The target is a nucleotidyltransferase domain-containing protein from Ruminococcus difficilis.

Target sequence: MQVWFYPEFSRHFGRYYRKGVVVMPTRSEIENTIKALLVRYNAEYALLFGSYARGEETPDSDIDVVVFGGKNFKKSNIFAFAEDLREALGINADVFEISEVDKGSPLYENLMNEGIEILR

Starting nanobody, numbered sequentially along the chain: EVQLVESGGGLVQPGGSLRLSCVGSGRISRILLMGWYRQAPGQEPEFLARINDFGRTRYADSVKGRFTISRDLAKSTVYLQMDYLKPEDTAVYYCNAFLDDETAVAWGQGTQVTVSS

Backbone model:
């Protein structure tokens, strides 16, 4: 678990604070949380991308996730999915359902180049 | 709709090798990733390997160095080369595909691999 010193003003979304130290979630914690949410919301899989996928995250980094919901996923639940993810991990998260992603966009290219699949 | 069909399973002795094939048909242009999983009786499914459209691969630690995923030029067929097989590799092996549409995931029907003396 990578530990980052964060001394000043406010509680960051980190899971623990001790003398300004923020403890970031591990890859395993992130993946297990996403798997549980995929089951909860009947989504098929997700791709983790961005700094957390590359192993370049800092305490200020968001978790970047695209959910491939499939036929049994109610797309409006993407907002509840995102909020549950933020609450469970204590880190801000950008969560999209794949139908919201333009295939010509930089987001789509990043997703295809570095996405790490997480199955339910 | 995408259909996946596995083949190449069978009975093999410990230390032996098998090559599994997974042939995709239908609207295969929607496939983003293809991979292999296995499930032994009474156990949860286990990820083994995946390959993306650019040929980038990822392996489970349990099979790294023994299993190799590859793909044909048309990207419709994926292979799993399995070397130095152990009795613990006995399972039904499934191919899957991840798509960028409402189908999201397609699974094959599975092929049995049995590693026994």
């Amino acid at each position: 678990m990578q530990v980052w010193f964060y001394p000043e003003f406010s509680r960051h979304f980190g899971r623990y604070y001790r003398k300004g130290v923020v403890v970031m979630p591990t890859r395993s914690e992130i993946e297990n949380t996403i798997k549980a949410l995929l089951v909860r919301y009947n989504a098929e899989y997700a791709l983790l991308f961005g700094s957390y996928a590359r192993g370049e995250e800092t305490p200020d980094s968001d978790i970047d996730v695209v959910v491939f919901g499939g036929k049994n996923f109610k797309k409006s639940n993407i907002f509840a999915f995102a909020e549950d993810l933020r609450e469970a991990l204590g880190i801000n998260a950008d969560v999209f359902e794949i139908s919201e992603v333009d295939k010509g966009s930089p987001l789509y290219e990043n997703l295809m180049n570095e996405g790490i699949e997480i199955l339910r | 709709e995408v259909q996946l069909v596995e083949s190449g399973g069978g009975l093999v002795q410990p230390g032996g090798s098998l090559r599994l094939s997974c042939v995709g048909s239908g609207r295969i242009s929607r496939i983003l990733l293809m991979g292999w999983y296995r499930q032994a009786p009474g156990q949860e499914p286990e990820f083994l390997a995946r390959i993306n459209d650019f040929g980038r691969t990822r392996y489970a630690d349990s099979v790294k160095g023994r299993f190799t995923i590859s793909r044909d030029l048309a990207k419709s067929t994926v292979y799993l080369q399995m070397d130095y097989l152990k009795p613990e590799d006995t399972a039904v092996y499934y191919c899957n595909a991840f798509l960028d549409d409402e189908t999201a995931v397609a699974w094959g029907q599975g092929t049995q691999v049995t590693v026994s003396s």

All structures and binding effects described here are computed predictions, not measurements.

## Round 1: F98E+E102Q

In the binder's CDR3, F98 rests against target strand residues Y45, E117 and L119, while E102 forms a backbone hydrogen bond with target K71. There is reason to expect that F98E+E102Q makes binding much weaker. No reliable complex emerges. A carboxylate beside target E117 and L119 is plausibly a poor substitute for an aromatic ring, although the two changes cannot be separated.

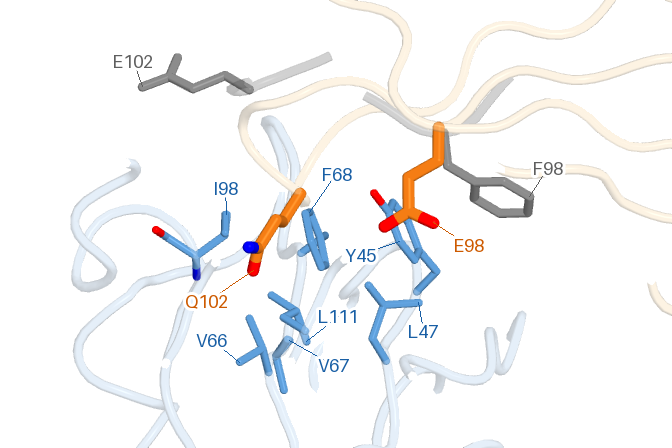
F98E+E102Q overlaid on the earlier pose near target Y45, L47 and F68, with old side chains gray, new ones orange and target residues blue. Throughout, dashed lines are the polar contacts of just the one model drawn; a bond that most other predictions lack is treated as absent in the text.

## Round 2: R56P+E102D

Binder R56, in CDR2, only grazes target N113, and E102 bonds to the backbone of target K71. With R56P+E102D, predicted binding rises, and this design becomes the running best. P56 remains marginal, whereas D102 keeps the backbone bond and also nestles against K71. Binder F54 gains contact with target M112, and binder V105 with target L119. The shorter acid may fit this target loop more closely, or proline may steady CDR2.

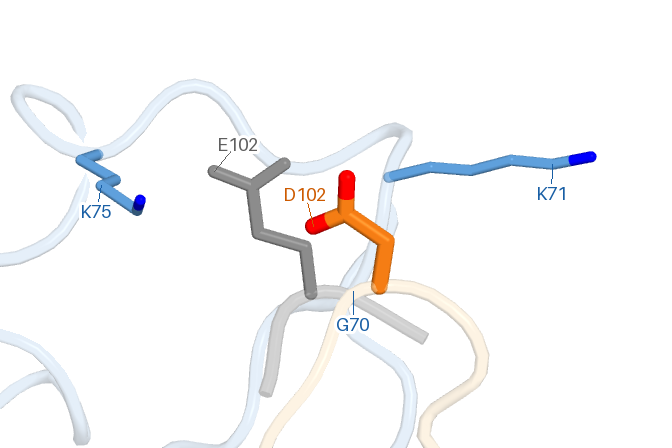
E102D beside target G70, K71 and K75.

## Round 3: L32M

Binder L32, in CDR1, lies against target F68 and M112. With L32M in place, the binder is predicted to fall far short of the running best. The model cannot place it with confidence. Methionine is also hydrophobic, so the site may depend on leucine's compact, branched shape.

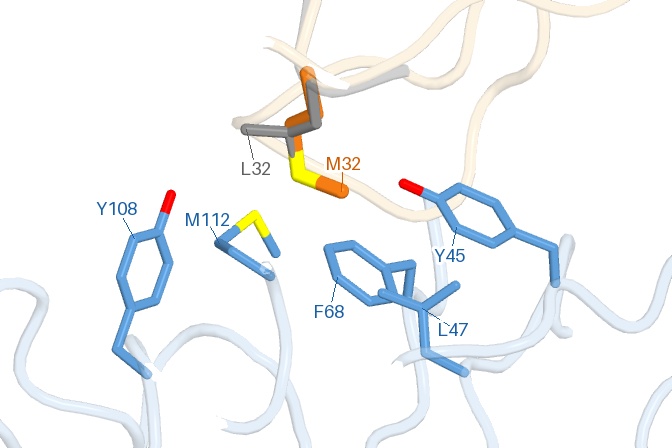
L32M overlaid on the earlier pose near target F68, Y108 and M112.

## Round 4: L33R+R50L

Binder L33, in CDR1, brushes target L47 and E117. Binder R50, in CDR2, lies along E117, forms a salt bridge with it and hydrogen-bonds to the backbone of target G115. Assuming the binder acquires L33R+R50L, the complex is expected to be much less stable. No dependable pose is found. Leucine cannot supply R50's polar bonds, and arginine at 33 may bring an unwelcome charge near target L47.

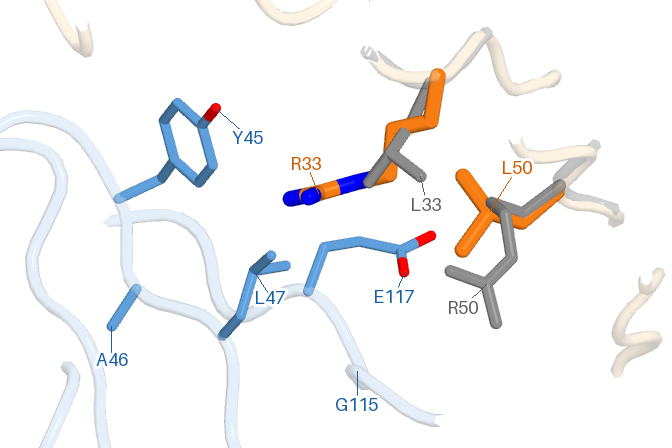
L33R+R50L overlaid on the earlier pose near target L47, G115 and E117.

## Round 5: L32R+F98Y

Binder L32 touches target F68 and M112, and binder F98 covers target Y45, E117 and L119. There is reason to expect that L32R+F98Y weakens binding greatly. The binder's placement becomes uncertain. Both changes add polarity at largely hydrophobic sites, but since even methionine is poorly tolerated at 32, the arginine alone could account for the result.

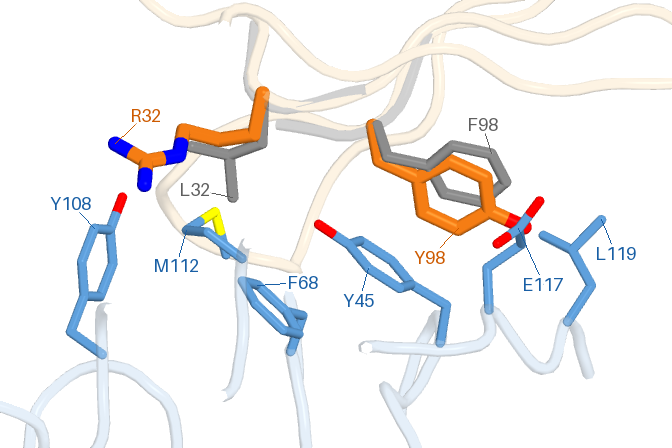
L32R+F98Y overlaid on the earlier pose near target Y45, F68, M112 and L119.

## Round 6: R58I+D100P

In the running best, CDR2 residue R58 touches target I116 and forms a salt bridge with target E117. CDR3 residue D100 touches target F68 and pairs with target K103. R58I+D100P sends predicted binding sharply down, leaving no trustworthy pose. Neither replacement can form a salt bridge, and proline may also distort CDR3.

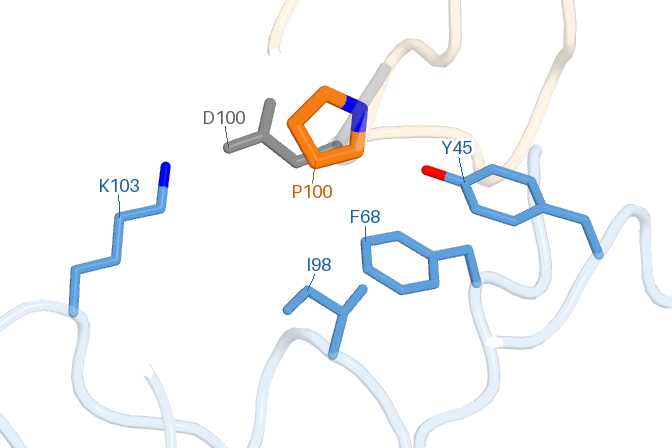
D100P overlaid on the earlier pose near target F68, I98 and K103.

## Round 7: R58L

This round alters only binder R58, the neighbor of target I116 and charge partner of target E117. With R58L in place, the modelled binder greatly underperforms the running best and has no well-defined position. Leucine could in principle sit against I116, so the likely loss is arginine's charge and reach. The same loss may be enough to explain round 6.

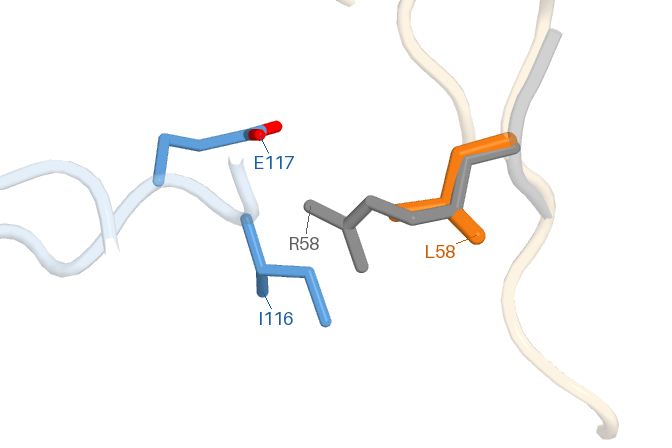
R58L overlaid on the earlier pose beside target I116 and E117.

## Round 8: R30N

Binder R30, in CDR1, sits close to target K103, which is also positively charged. Assuming the binder acquires R30N, the predicted complex is far less stable. N30 makes no lasting contact with the target. Binder N52 gains a hydrogen bond to target N113, while binder V105 loses target L119. Removing a like charge would ordinarily help, and these contacts do not explain so large a decline.

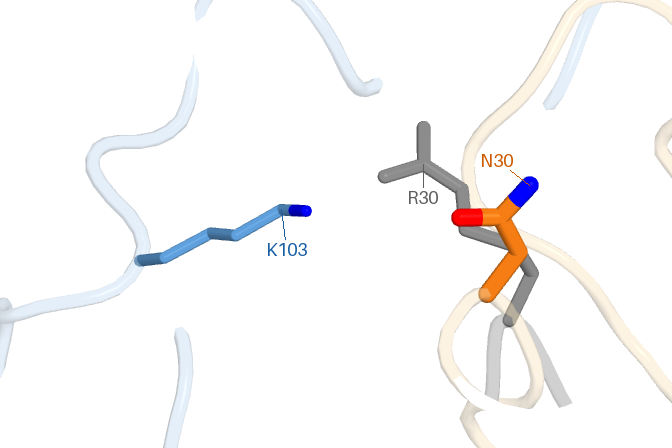
R30N near target K103.

## Round 9: L33F

Binder L33 makes only glancing contact with target L47 and E117. There is reason to expect that L33F makes binding stronger, and the change is carried into the running best. F33 now presses against both residues. The larger ring probably fills space over the target's strands that leucine leaves open, without adding a charge as arginine does.

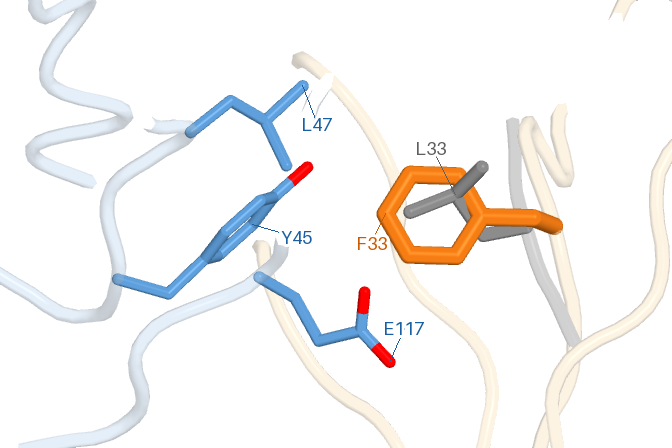
L33F beside target Y45, L47 and E117.

## Round 10: R30S+D100G

Binder R30 now has no persistent target contact, while D100 lies against target F68 and forms its salt bridge with target K103. Under R30S+D100G, computed binding drops far below the running best. S30 stays unengaged, and G100 merely skims target Y45, F68 and I98. The lost salt bridge and a more flexible CDR3 are plausible causes, though round 8 cautions against dismissing position 30.

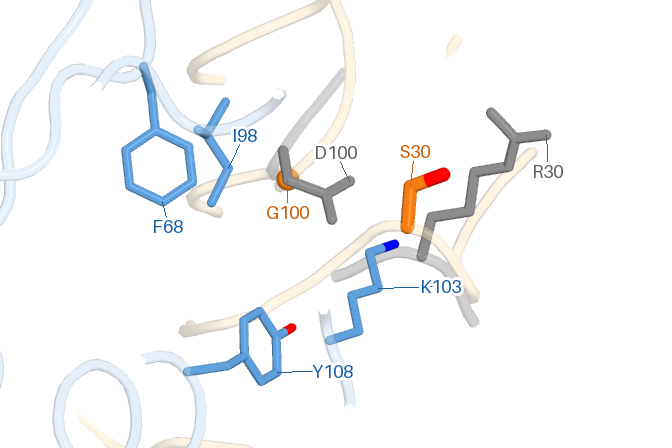
R30S+D100G near target F68, I98, K103 and Y108.

## Round 11: R30S+N52M

Binder R30 is again without a steady partner, and N52, in CDR2, hydrogen-bonds to the backbone of target M112. With R30S+N52M in place, the binder is predicted to roughly match the running best, which is retained. S30 remains free, and M52 trades the hydrogen bond for nonpolar contact with M112. Binder P56 settles against target N113, but D100 leaves target F68. Either both changes are nearly neutral, which would implicate D100G in round 10, or one offsets the other.

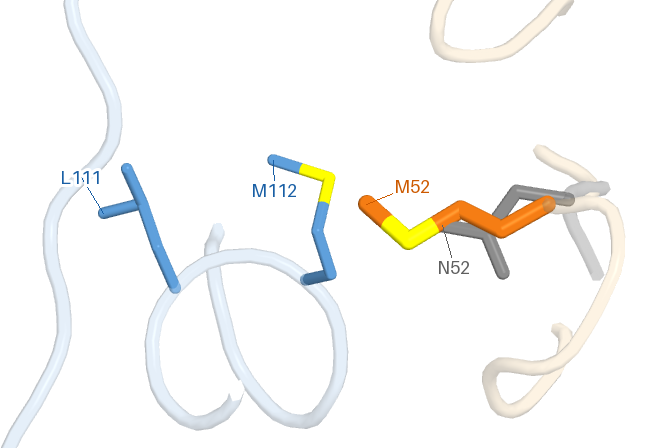
N52M beside target L111 and M112.

## Round 12: L99S+A104G

In CDR3, the backbone of binder L99 hydrogen-bonds to target Y45, and binder A104 sits against target E44 and Y45. Assuming the binder acquires L99S+A104G, the complex is expected to be less stable. S99 preserves the hydrogen bond, but G104 hardly reaches either partner. Binder P56 gains contact with target N113, while F54 loses target M112 and D102 loses its backbone bond to target K71. The smaller side chains may loosen CDR3, with alanine's methyl group the most visible local loss.

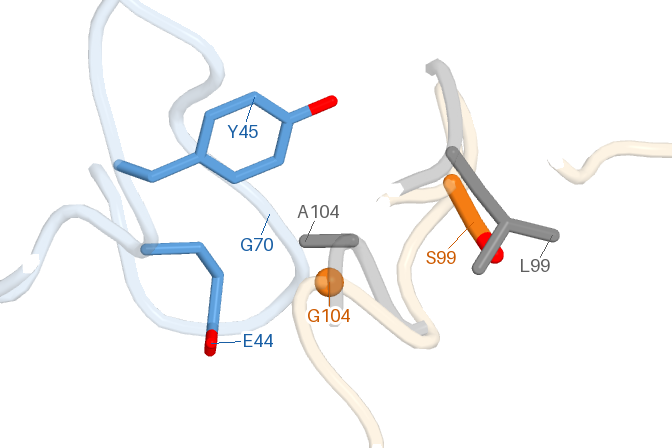
L99S+A104G near target E44, Y45 and G70.

## Round 13: N52M+F54K

Both CDR2 residues face target M112 in a helix, N52 bonding to its backbone and F54 leaning against it. There is reason to expect that N52M+F54K makes binding much stronger, and this design becomes the running best. M52 takes over the nonpolar contact with M112. K54 forms a salt bridge with target E109 and rests on target N113, and binder G55 gains a backbone hydrogen bond with M112. Since N52M brings no net gain alongside R30S, lysine may be decisive, but the pair could equally work together, methionine covering M112 while lysine reaches the acid.

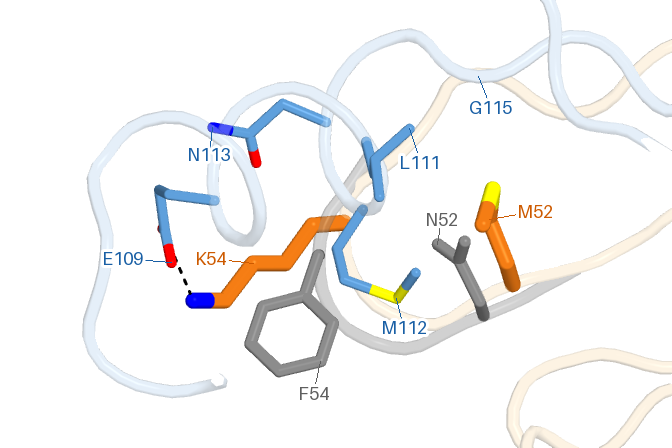
N52M+F54K beside target E109, M112 and N113.

## Round 14: F98Y+D102Q

Binder F98 contacts target Y45, E117 and L119, and D102 lies against target K71, bonded to its backbone. With F98Y+D102Q, predicted binding falls steeply. Y98 retains Y45 and L119 but not E117, and Q102 leaves K71 for target S99. Although binder L32 regains contact with target M112, Y37 loses target L119, R50 loses its bond to target G115, and M52 loses M112. Such scattered losses suggest that the whole binder shifts, whether because of the added hydroxyl, the removed charge or both.

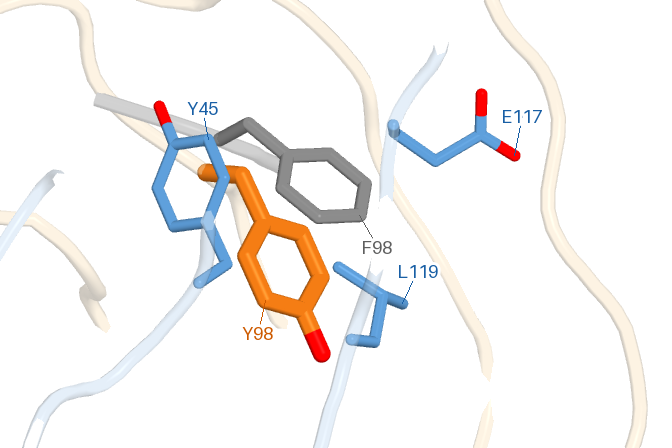
F98Y beside target Y45, E117 and L119.

## Round 15: R50G+D102F

Binder R50 engages target E117 and the G115 backbone, while D102 holds the target loop at K71. With R50G+D102F in place, the binder is predicted to trail the running best by a wide margin. No convincing complex forms in the model. Glycine removes all of R50's side-chain interactions, and phenylalanine puts a bulky, uncharged ring beside a lysine, so either could be responsible.

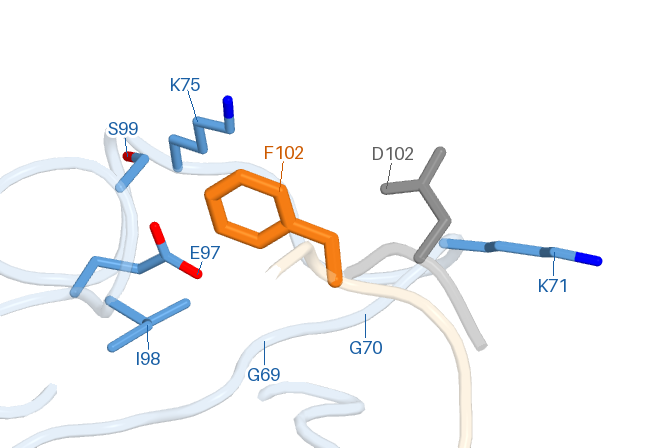
D102F near target G70, K71, K75 and S99.

## Round 16: R58E

Binder R58 maintains its salt bridge with target E117. Assuming the binder acquires R58E, the computed complex is much less stable, and its geometry cannot be assigned reliably. Charge reversal probably turns attraction into repulsion. Together with R58L, this points to a need for positive charge here.

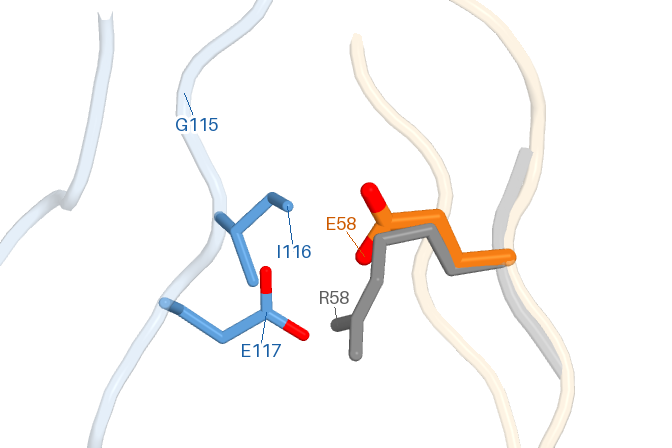
R58E overlaid on the earlier pose near target G115, I116 and E117.

## What the predictions favor

The best design overall comes from round 13 and carries L33F+N52M+F54K+R56P+E102D. It has a confidently modelled interface and is predicted to bind far better than the starting nanobody.

Final sequence: EVQLVESGGGLVQPGGSLRLSCVGSGRISRILFMGWYRQAPGQEPEFLARIMDKGPTRYADSVKGRFTISRDLAKSTVYLQMDYLKPEDTAVYYCNAFLDDDTAVAWGQGTQVTVSS

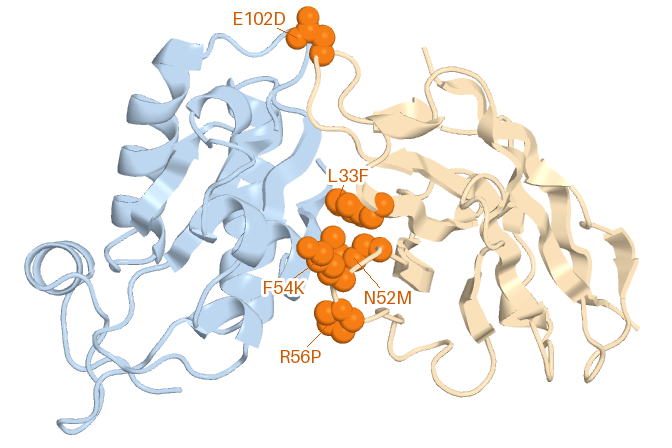
The whole final complex, with the target pale blue, the binder pale orange and side chains that differ from the start as orange spheres.

The predictions favor aromatic and nonpolar cover over the target's strands. Binder F33 covers target Y45, L47 and E117, and binder F98 covers Y45, E117 and L119. Binder A104 and V105 also meet Y45, while V105 and the framework residues Y37 and W107, which are never varied, meet L119.

Around this patch, the predictions favor complementary charges: binder R50 and R58 for target E117, binder K54 for target E109, and binder D100 for target K103. At the target helix, binder M52 suits M112 in combination with K54. At target K71, a short acid at binder position 102 is preferred, although D102 enters together with P56. Backbone hydrogen bonds from binder G55, L99 and D102 to target M112, Y45 and K71, respectively, help define the pose.

The clearest changes to avoid are those tested alone: removing or reversing the charge of binder R58, L32M and R30N. Neither L32 nor R30 is a steady contact in the final model, so such residues are not automatically free to vary. Evidence from paired changes also argues, less directly, against replacing binder R50 or D100, making position 98 more polar, placing glutamine or phenylalanine at 102, and trimming L99 and A104 together.